Mutating a minibinder against a propionyl-CoA carboxylase domain

The target is the CoA carboxyltransferase C-terminal domain of the propionyl-CoA carboxylase beta chain from Roseobacter denitrificans.

Target sequence: DPDRIEPSLDTLVPDNPNTPYDMKELIHKLADEGDFYEIQEEFAKNIITGFIRLEGRTVGVVANQPLVLAGCLDIDSSRKAARFVRFCDAFEIPLLTLIDVPGFLPGTSQEYGGVIKHGAKLLYAYGEATVPMVTVITRKAYGGAYVVMSSKHLRADFNYAWPTAEVAVMGAKGATEIIHRGDLGDPEKIAQHTADYEERFANPFVASERGFVDEVIQPRSTRKRVARAFASLRNKSVQMPWKK

Starting binder sequence: MTLEEAKQDMLQGIKDAMNPDSTPWEIFGLAAAEAIRFRQLGFSRKEVAKMMLFALEETGDEVEEKQRENN

In silico complex, binder last:
């Protein structure tokens, strides 16, 4: 049923932003028959990869798992996700990305370079992929970890957010000074640009207005909206403008 | 500006904006800002993705080298 809704999703994300929840509950509620075939379930459990059927078609799922390391990315989860994304792309399997990521897991100082490089490989796997890609942000989408997880920066085809989504500002002044270099001699304009950049993390409705998120959707309607998004992309895949 | 020149320019922009205490979060944020800048300059999304991969891999290598030297 393409119009199926799941009222229980309206309460999946706890009121307390630090209380974890099981992202697999969302996956099962989106899937046809509740069936989820997980890949590498016992490795890098902070990222979930696997397959569902959505309106009878196979979709690859990449999802942060708040129950494990708070959903943070690390080297292993970045590698796991990147390999899965590349597999789906190679076999023309559309991708659904479910985001609740507070950041990269802090490691030893010697691991920082590895985190950067493997995060870059995940980012590039998404950026190179040509399959339909739909993203749903359920809660945390913080800074650089959000950037690597099929973000609008590299143009997921559709990027939706729940009302509970939090897109946090990181490096706002530095980012502003790069983007708005022409205004560097005007502190008032730079301050305004910095405030504008920070404002888009105030709530998901602001992020939608600024183009980081296409739409804020009701959690209960997530299956319906995702199914419609993928149906729309099947009708337009041969003519996607960014594939030149 | 050629793609190869743009890759180096992006890398340099990230290096100029980062400091010894920059976290991976901040470094990816700086890369995102550079990506926006190069999109505004007319580079395609595919070109920017290649540039980001190059710049971030080079930055990661430099971070690893610097930390080995400090240990």
């Amino acid at each position: 049923d393409p119009d199926r809704i799941e009222p229980s999703l309206d309460t999946l994300v706890p009121d307390n932003p630090n209380t974890p929840y099981d992202m697999k509950e969302l996956i099962h509620k989106l899937a046809d028959e509740g069936d989820f075939y997980e890949i590498q379930e016992e490795f890098a459990k902070n990222i979930i990869t696997g397959f569902i059927r959505l309106e009878g078609r196979t979709v690859g799922v990449v999802a942060n798992q708040p129950l494990v390391l708070a959903g943070c990315l690390d080297i292993d989860s970045s590698r796991k996700a990147a390999r899965f994304v590349r597999f789906c792309d190679a076999f023309e399997i559309p991708l659904l990305t479910l985001i609740d990521v507070p950041g990269f897991l802090p490691g030893t100082s010697q691991e920082y370079g590895g985190v950067i490089k493997h995060g870059a490989k995940l980012l590039y796997a998404y950026g190179e992929a040509t399959v339909p890609m739909v993203t749903v942000i359920t809660r945390k989408a913080y800074g650089g970890a959000y950037v690597v997880m099929s973000s609008k920066h590299l143009r997921a085809d559709f990027n939706y957010a729940w009302p509970t989504a939090e897109v946090a500002v990181m490096g706002a002044k530095g980012a502003t000074e790069i983007i708005h270099r022409g205004d560097l001699g005007d502190p008032e304009k730079i301050a305004q640009h910095t405030a504008d950049y920070e404002e888009r993390f105030a709530n998901p409705f602001v992020a939608s207005e600024r183009g980081f998120v296409d739409e804020v959707i009701q959690p209960r309607s997530t299956r319906k909206r995702v199914a419609r998004a993928f149906a729309s992309l099947r009708n337009k895949s041969v003519q996607m403008p960014w594939k030149k | 500006m050629t793609l190869e020149e743009a890759k180096q320019d992006m890398l340099q922009g990230i290096k100029d904006a980062m400091n010894p205490d920059s976290t991976p979060w901040e470094i990816f944020g700086l890369a995102a800002a550079e990506a926006i800048r190069f999109r505004q300059l007319g580079f395609s999304r595919k070109e920017v993705a290649k540039m980001m991969l190059f710049a971030l891999e080079e930055t990661g290598d430099e971070v690893e080298e610097k930390q080995r030297e400090n240990n």

Every structure and effect on binding described here is a prediction model's estimate, presumably sensible but never measured.

The first candidate carries Ile36Tyr in the binder's second helix and Leu56Val in its third. The modelled interaction gets far weaker than in the starting design, which remains the baseline until a candidate beats it. Originally, Ile36 rests against target His153 and Ile179, and Leu56 against target Ile116 and Ala120. Tyrosine may be too bulky or valine too short, but the mutant cannot be placed reliably enough to tell.

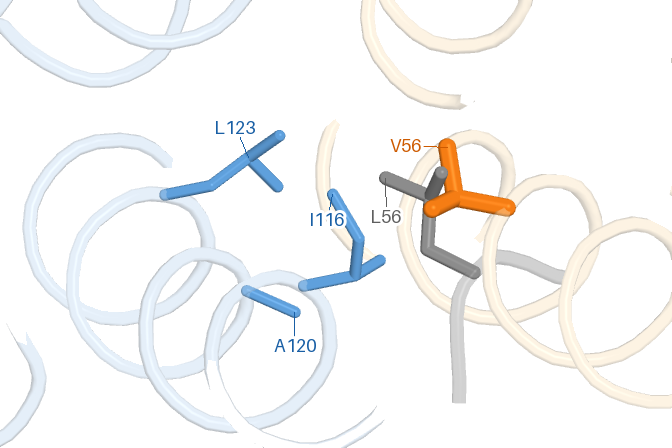
Leu56Val beside target Ile116, Ala120 and Leu123, with the old side chain gray, the new one orange and target residues blue. Each close-up shows one of several predicted models, with close polar atoms joined by dashes; some don't hold up in repeat predictions, and the text doesn't count them.

Met52Val and Glu64His, both in the third helix, are together expected to hurt. Met52 lies against target Leu123 and Leu154, while Glu64 forms a salt bridge with target Lys117 and a hydrogen bond to the Gly114 backbone. The new pose is uncertain, but lost nonpolar reach and lost negative charge are both plausible costs.

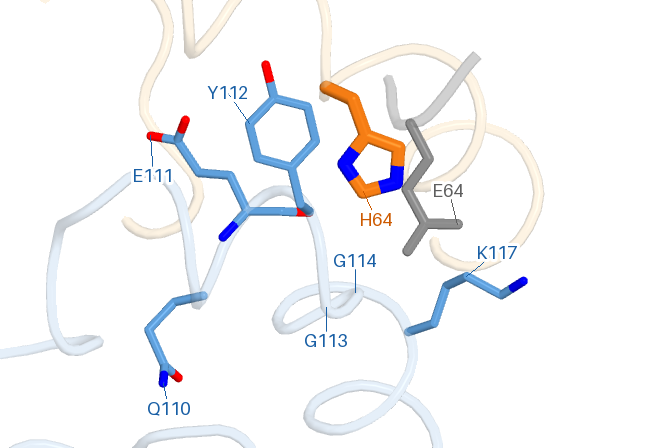
Glu64His near target Gly113, Gly114 and Lys117.

With Ala33Met in the second helix and Gln67Ile in the third, the score is about level, and the baseline stays. Position 33 trades target Ala175, Ile178 and Ile179 for Val169 and Met170. Position 67 gives up a hydrogen bond to the backbone of target Ser109 and touches Gln110 instead. These exchanges may roughly cancel.

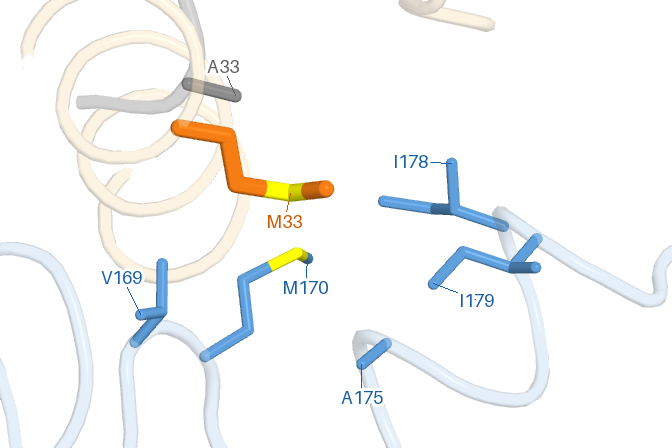
Ala33Met among target Val169, Met170, Ala175, Ile178 and Ile179.

A candidate combining Pro24Tyr and Glu64Tyr is far inferior by the score. Pro24, at the start of the second helix, fits against target Tyr112, Val115 and Ile116, where a large aromatic ring may lack room. Tyrosine at 64 also cannot keep the salt bridge to target Lys117. With no dependable pose for the mutant, both explanations are tentative.

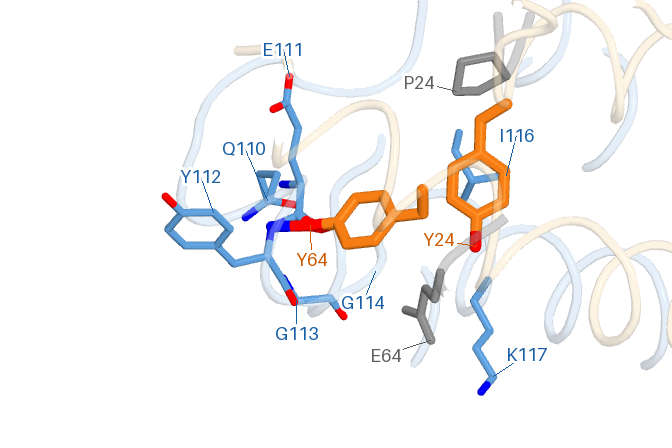
Glu64Tyr and Pro24Tyr near target Tyr112, Ile116 and Lys117, with the old binder laid onto the new pose.

When the second helix takes Glu34Met and Arg37Asp, the modelled interaction gets weaker. Both original residues touch target Ile178, and Glu34 pairs with target Arg181, whereas Arg37 brings a like charge close to it. Losing the salt bridge and shortening residue 37 might outweigh any relief of repulsion, though the new contacts are unresolved.

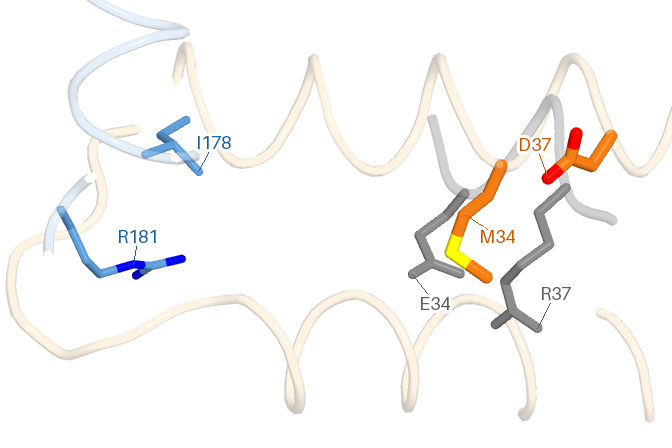
Arg37Asp and Glu34Met beside target Ile178 and Arg181.

Phe28Tyr and Ala32Ile, in the same helix, are expected to make little difference and are not kept. Phe28 occupies a pocket lined by target Phe104, Ile116, Gly119, Ala120, Gly144 and Val148. Tyrosine retains most of this packing and adds hydrogen bonds to the target backbone at Ile116 and Ala120, while Ile32 reaches beyond target Val147 to Val169 and Met170. The binder shifts, however, so making room may offset the gains.

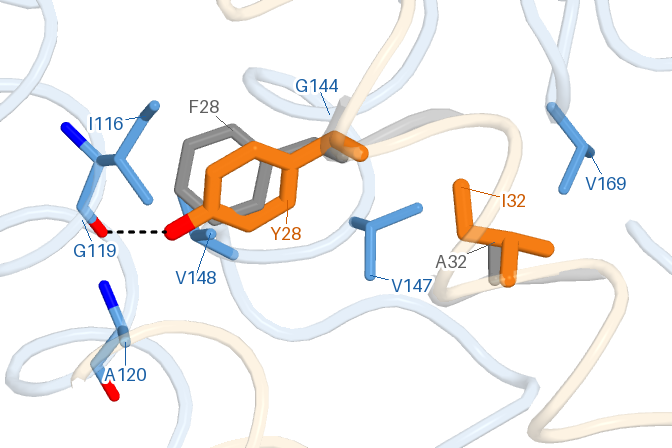
Phe28Tyr and Ala32Ile near target Ile116, Ala120, Val147 and Val169.

The pairing of Phe28Ile with Ala33Phe is inferior to the baseline by the score. It removes the ring from the pocket beside target Phe104 and adds one where alanine meets target Ala175, Ile178 and Ile179. Redistributing bulk this way may spoil the fit, but the model offers no trustworthy arrangement to confirm it.

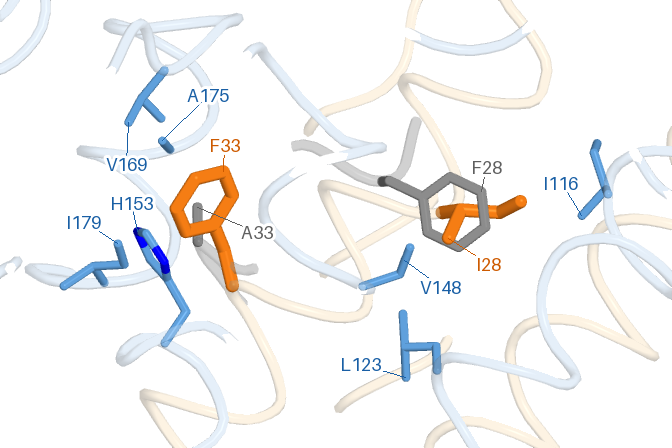
Phe28Ile and Ala33Phe near target Ile116, Val148, Ala175 and Ile179.

Lys50Met and Leu53Met, in the third helix, are expected to hurt slightly. Position 50 leans on target Tyr124 with either side chain. Leu53 spans target Ala120, Lys121 and Tyr124, but Met53 keeps only Tyr124. Branched leucine may fill this helical surface better, although the two mutations are not tested separately.

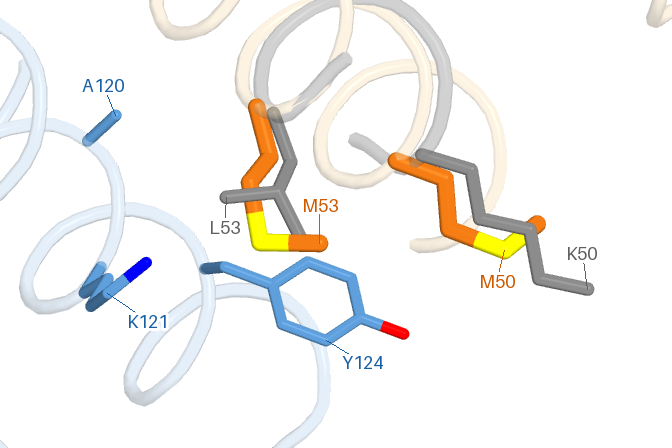
Leu53Met and Lys50Met beside target Ala120, Lys121 and Tyr124.

With Pro24Ile and Trp25Leu, the modelled interaction gets weaker. In the baseline, Trp25 spreads over target Pro102, Gly103, Tyr142 and Met170, and Pro24 sits by target Val115 and Ile116. The mutant's placement is unclear. Proline suits the first turn of a helix, so its loss is one possible cause, in keeping with the earlier Pro24Tyr candidate.

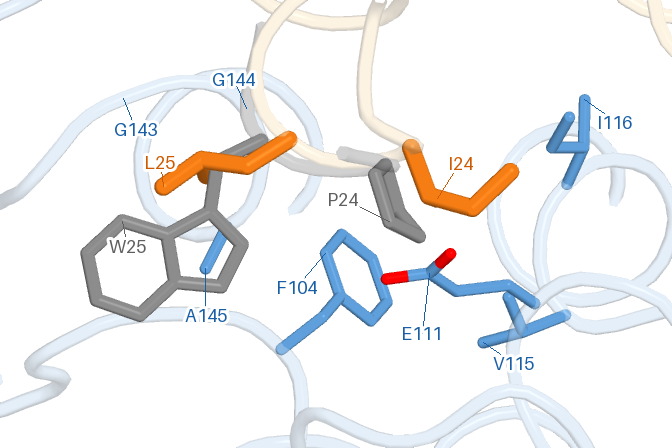
Trp25Leu and Pro24Ile near target Phe104, Val115, Ile116 and Gly144.

Gly29Asp and Arg37Tyr, both in the second helix, are expected to help, and this candidate becomes the baseline. Gly29 only grazes target Gly144, whereas aspartate hydrogen-bonds to that residue's backbone and touches Gly143. Tyr37 lies against target Ile179 and Arg181 without the like charge that arginine brings. A carboxylate is a good partner for exposed backbone NH groups, and less repulsion should also be favorable, so either mutation could contribute.

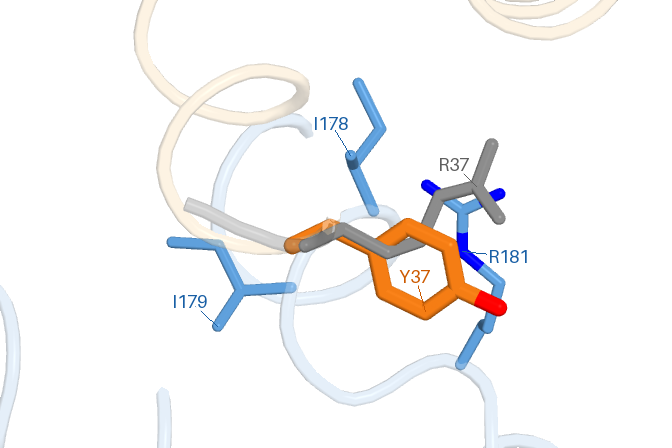
Arg37Tyr beside target Ile178, Ile179 and Arg181.

Adding Trp25Asp and Gln67Glu makes the modelled interaction far stronger, and both join the baseline. Trp25, by now resting on target Gly103 and Met170, gives way to an aspartate that fits against the Gly103 and Phe104 loop and hydrogen-bonds to the Phe104 backbone. At binder position 67, hydrogen bonding moves from the backbone of target Ser109 and Gln110 to that of Tyr112. Acidic side chains again seem to suit the target's main chain, though their separate shares are unknown.

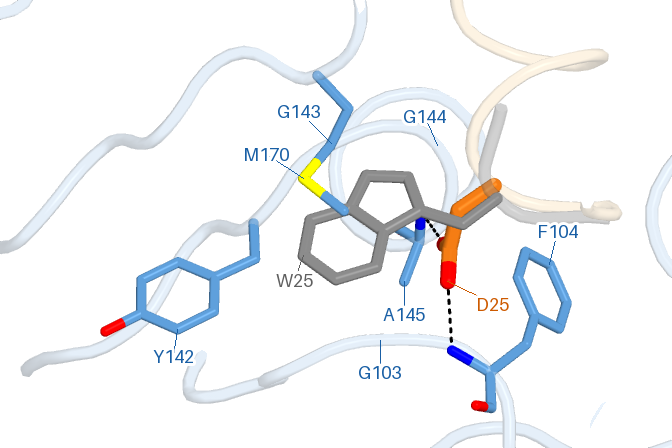
Trp25Asp near target Gly103, Phe104, Tyr142 and Met170.

Phe28Ile and Ala33Phe return on this baseline, where they score about the same and are not adopted. Ile28 keeps target Phe104, Gly144 and Val148 and gains Val147, but loses the helix running from Ile116 to Leu123. Phe33 exchanges target Ile179 for Met170, and binder Asp29 loses its bond to target Gly144. Since this pair is inferior in the starting design, the intervening mutations apparently make the interface more tolerant.

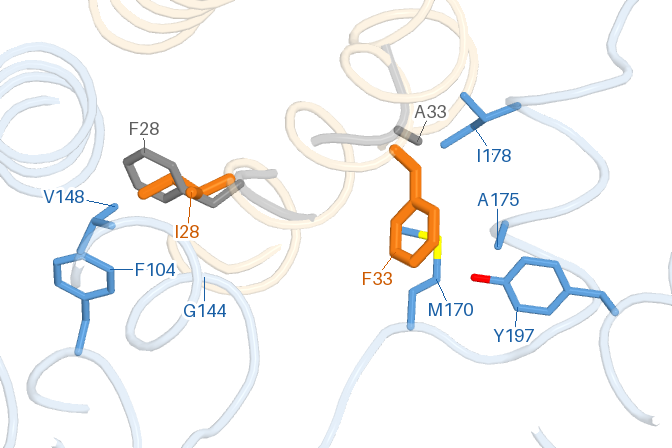
Phe28Ile and Ala33Phe near target Phe104, Val148, Met170 and Ile178.

Combining Ala33Phe with Glu57Met, in the third helix, leaves the modelled interaction essentially unchanged, so the baseline holds. Phe33 keeps alanine's partners and adds target Val169, Met170 and Tyr197. Met57 replaces a salt bridge to target Lys121 with packing along Lys117 and Lys121. Meanwhile, binder Phe28 loses target Leu123 and binder Asp29 loses a bond to the backbone of target Met170, which may cancel the added packing.

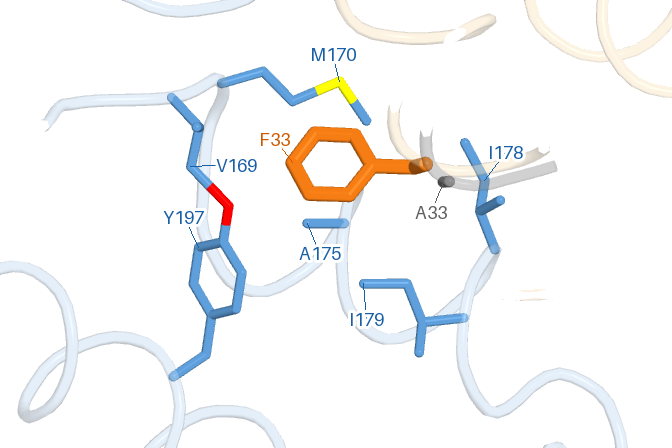
Ala33Phe among target Val169, Met170, Ala175, Ile179 and Tyr197.

Glu34Ile with Met52Leu is expected to hurt greatly. Isoleucine cannot reproduce the salt bridge from Glu34 to target Arg181, and leucine may not follow flexible Met52 in against target Leu123 and Leu154. No reliable pose emerges to separate these effects, but each position has also been changed in an earlier inferior candidate.

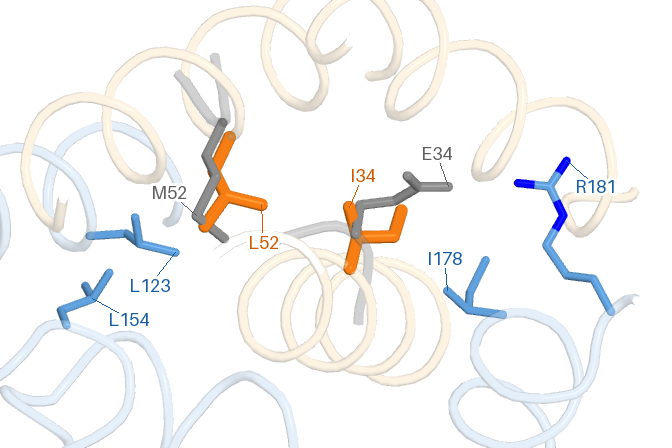
Glu34Ile and Met52Leu with target Leu123, Leu154, Ile178 and Arg181.

A candidate with Ala17Met, in the first helix, and Glu57Met is slightly superior by the score and becomes the baseline. Alanine scarcely reaches target Ile178, while methionine covers both it and Gly174. Met57 again gives up its salt bridge to lie along target Lys117 and Lys121, whose side chains have long nonpolar stems. The extra reach at 17 is a plausible benefit, but it is never tested alone.

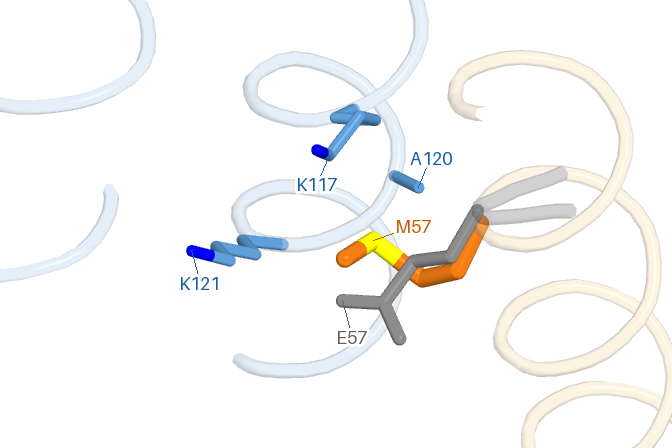
Glu57Met beside target Lys117, Ala120 and Lys121.

With Ala33Phe and Thr59Val, the modelled interaction gets slightly weaker, and neither is kept. Position 59, in the third helix, makes no consistent target contact in either form. Phe33 again extends to target Val169, Met170 and Tyr197, but binder Met17 loses target Gly174 and binder Tyr37 loses target Ile179. The ring may displace its neighbors, though valine could also affect the binder's own helix.

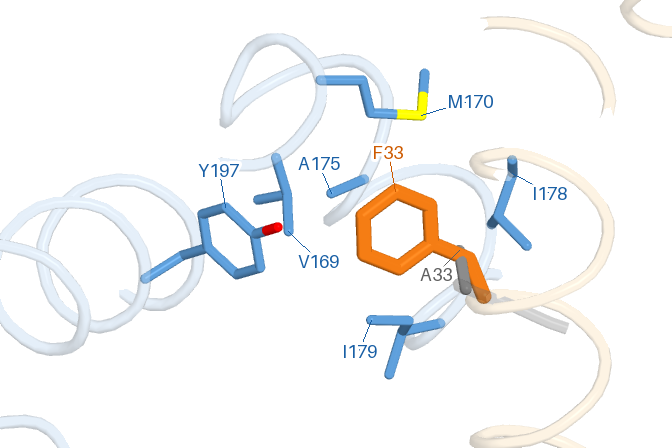
Ala33Phe near target Val169, Met170, Ile178, Ile179 and Tyr197.

The best design overall carries Ala17Met, Trp25Asp, Gly29Asp, Arg37Tyr, Glu57Met and Gln67Glu. It is far superior to the start by the score, and its interface is predicted with confidence.

Final binder sequence: MTLEEAKQDMLQGIKDMMNPDSTPDEIFDLAAAEAIYFRQLGFSRKEVAKMMLFALMETGDEVEEKERENN

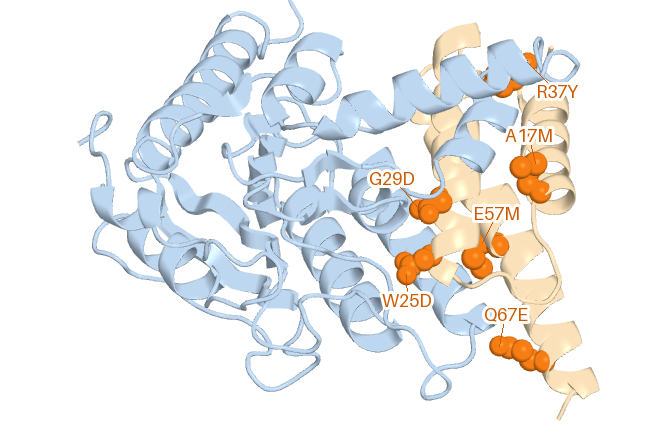
The whole final complex, with the target pale blue, the binder pale orange and side chains that differ from the start as orange spheres.

Against this target, the predictions favor a nonpolar core on the binder's second and third helices. Binder Phe28 fills the pocket between target Phe104, Ile116 and Val148, though tyrosine and, in one setting, isoleucine are tolerated. Around it, binder Pro24, Met52, Leu53 and Leu56 cover the target helix from Tyr112 to Tyr124. Binder Met17, Ala33, Ile36 and an uncharged Tyr37 surround target Ile178 and Ile179.

Beside that core, the predictions favor acidic side chains. Binder Asp25, Asp29 and Glu67 hydrogen-bond to the target backbone at Phe104, Gly144 and the Tyr112 and Gly113 pair, respectively, and they arrive with the clearest gains. Binder Glu34 pairs with target Arg181 and binder Glu64 with target Lys117, whereas the acid at 57 can give way to methionine.

The predictions disfavor candidates that replace binder Pro24, Glu34, Met52 or Glu64, or that enlarge Ile36 while shortening Leu56, although paired mutations leave individual blame uncertain. A positive charge facing target Arg181 is probably best avoided, and no candidate with a larger residue at binder position 33 improves on its baseline, even when that residue touches more of the target.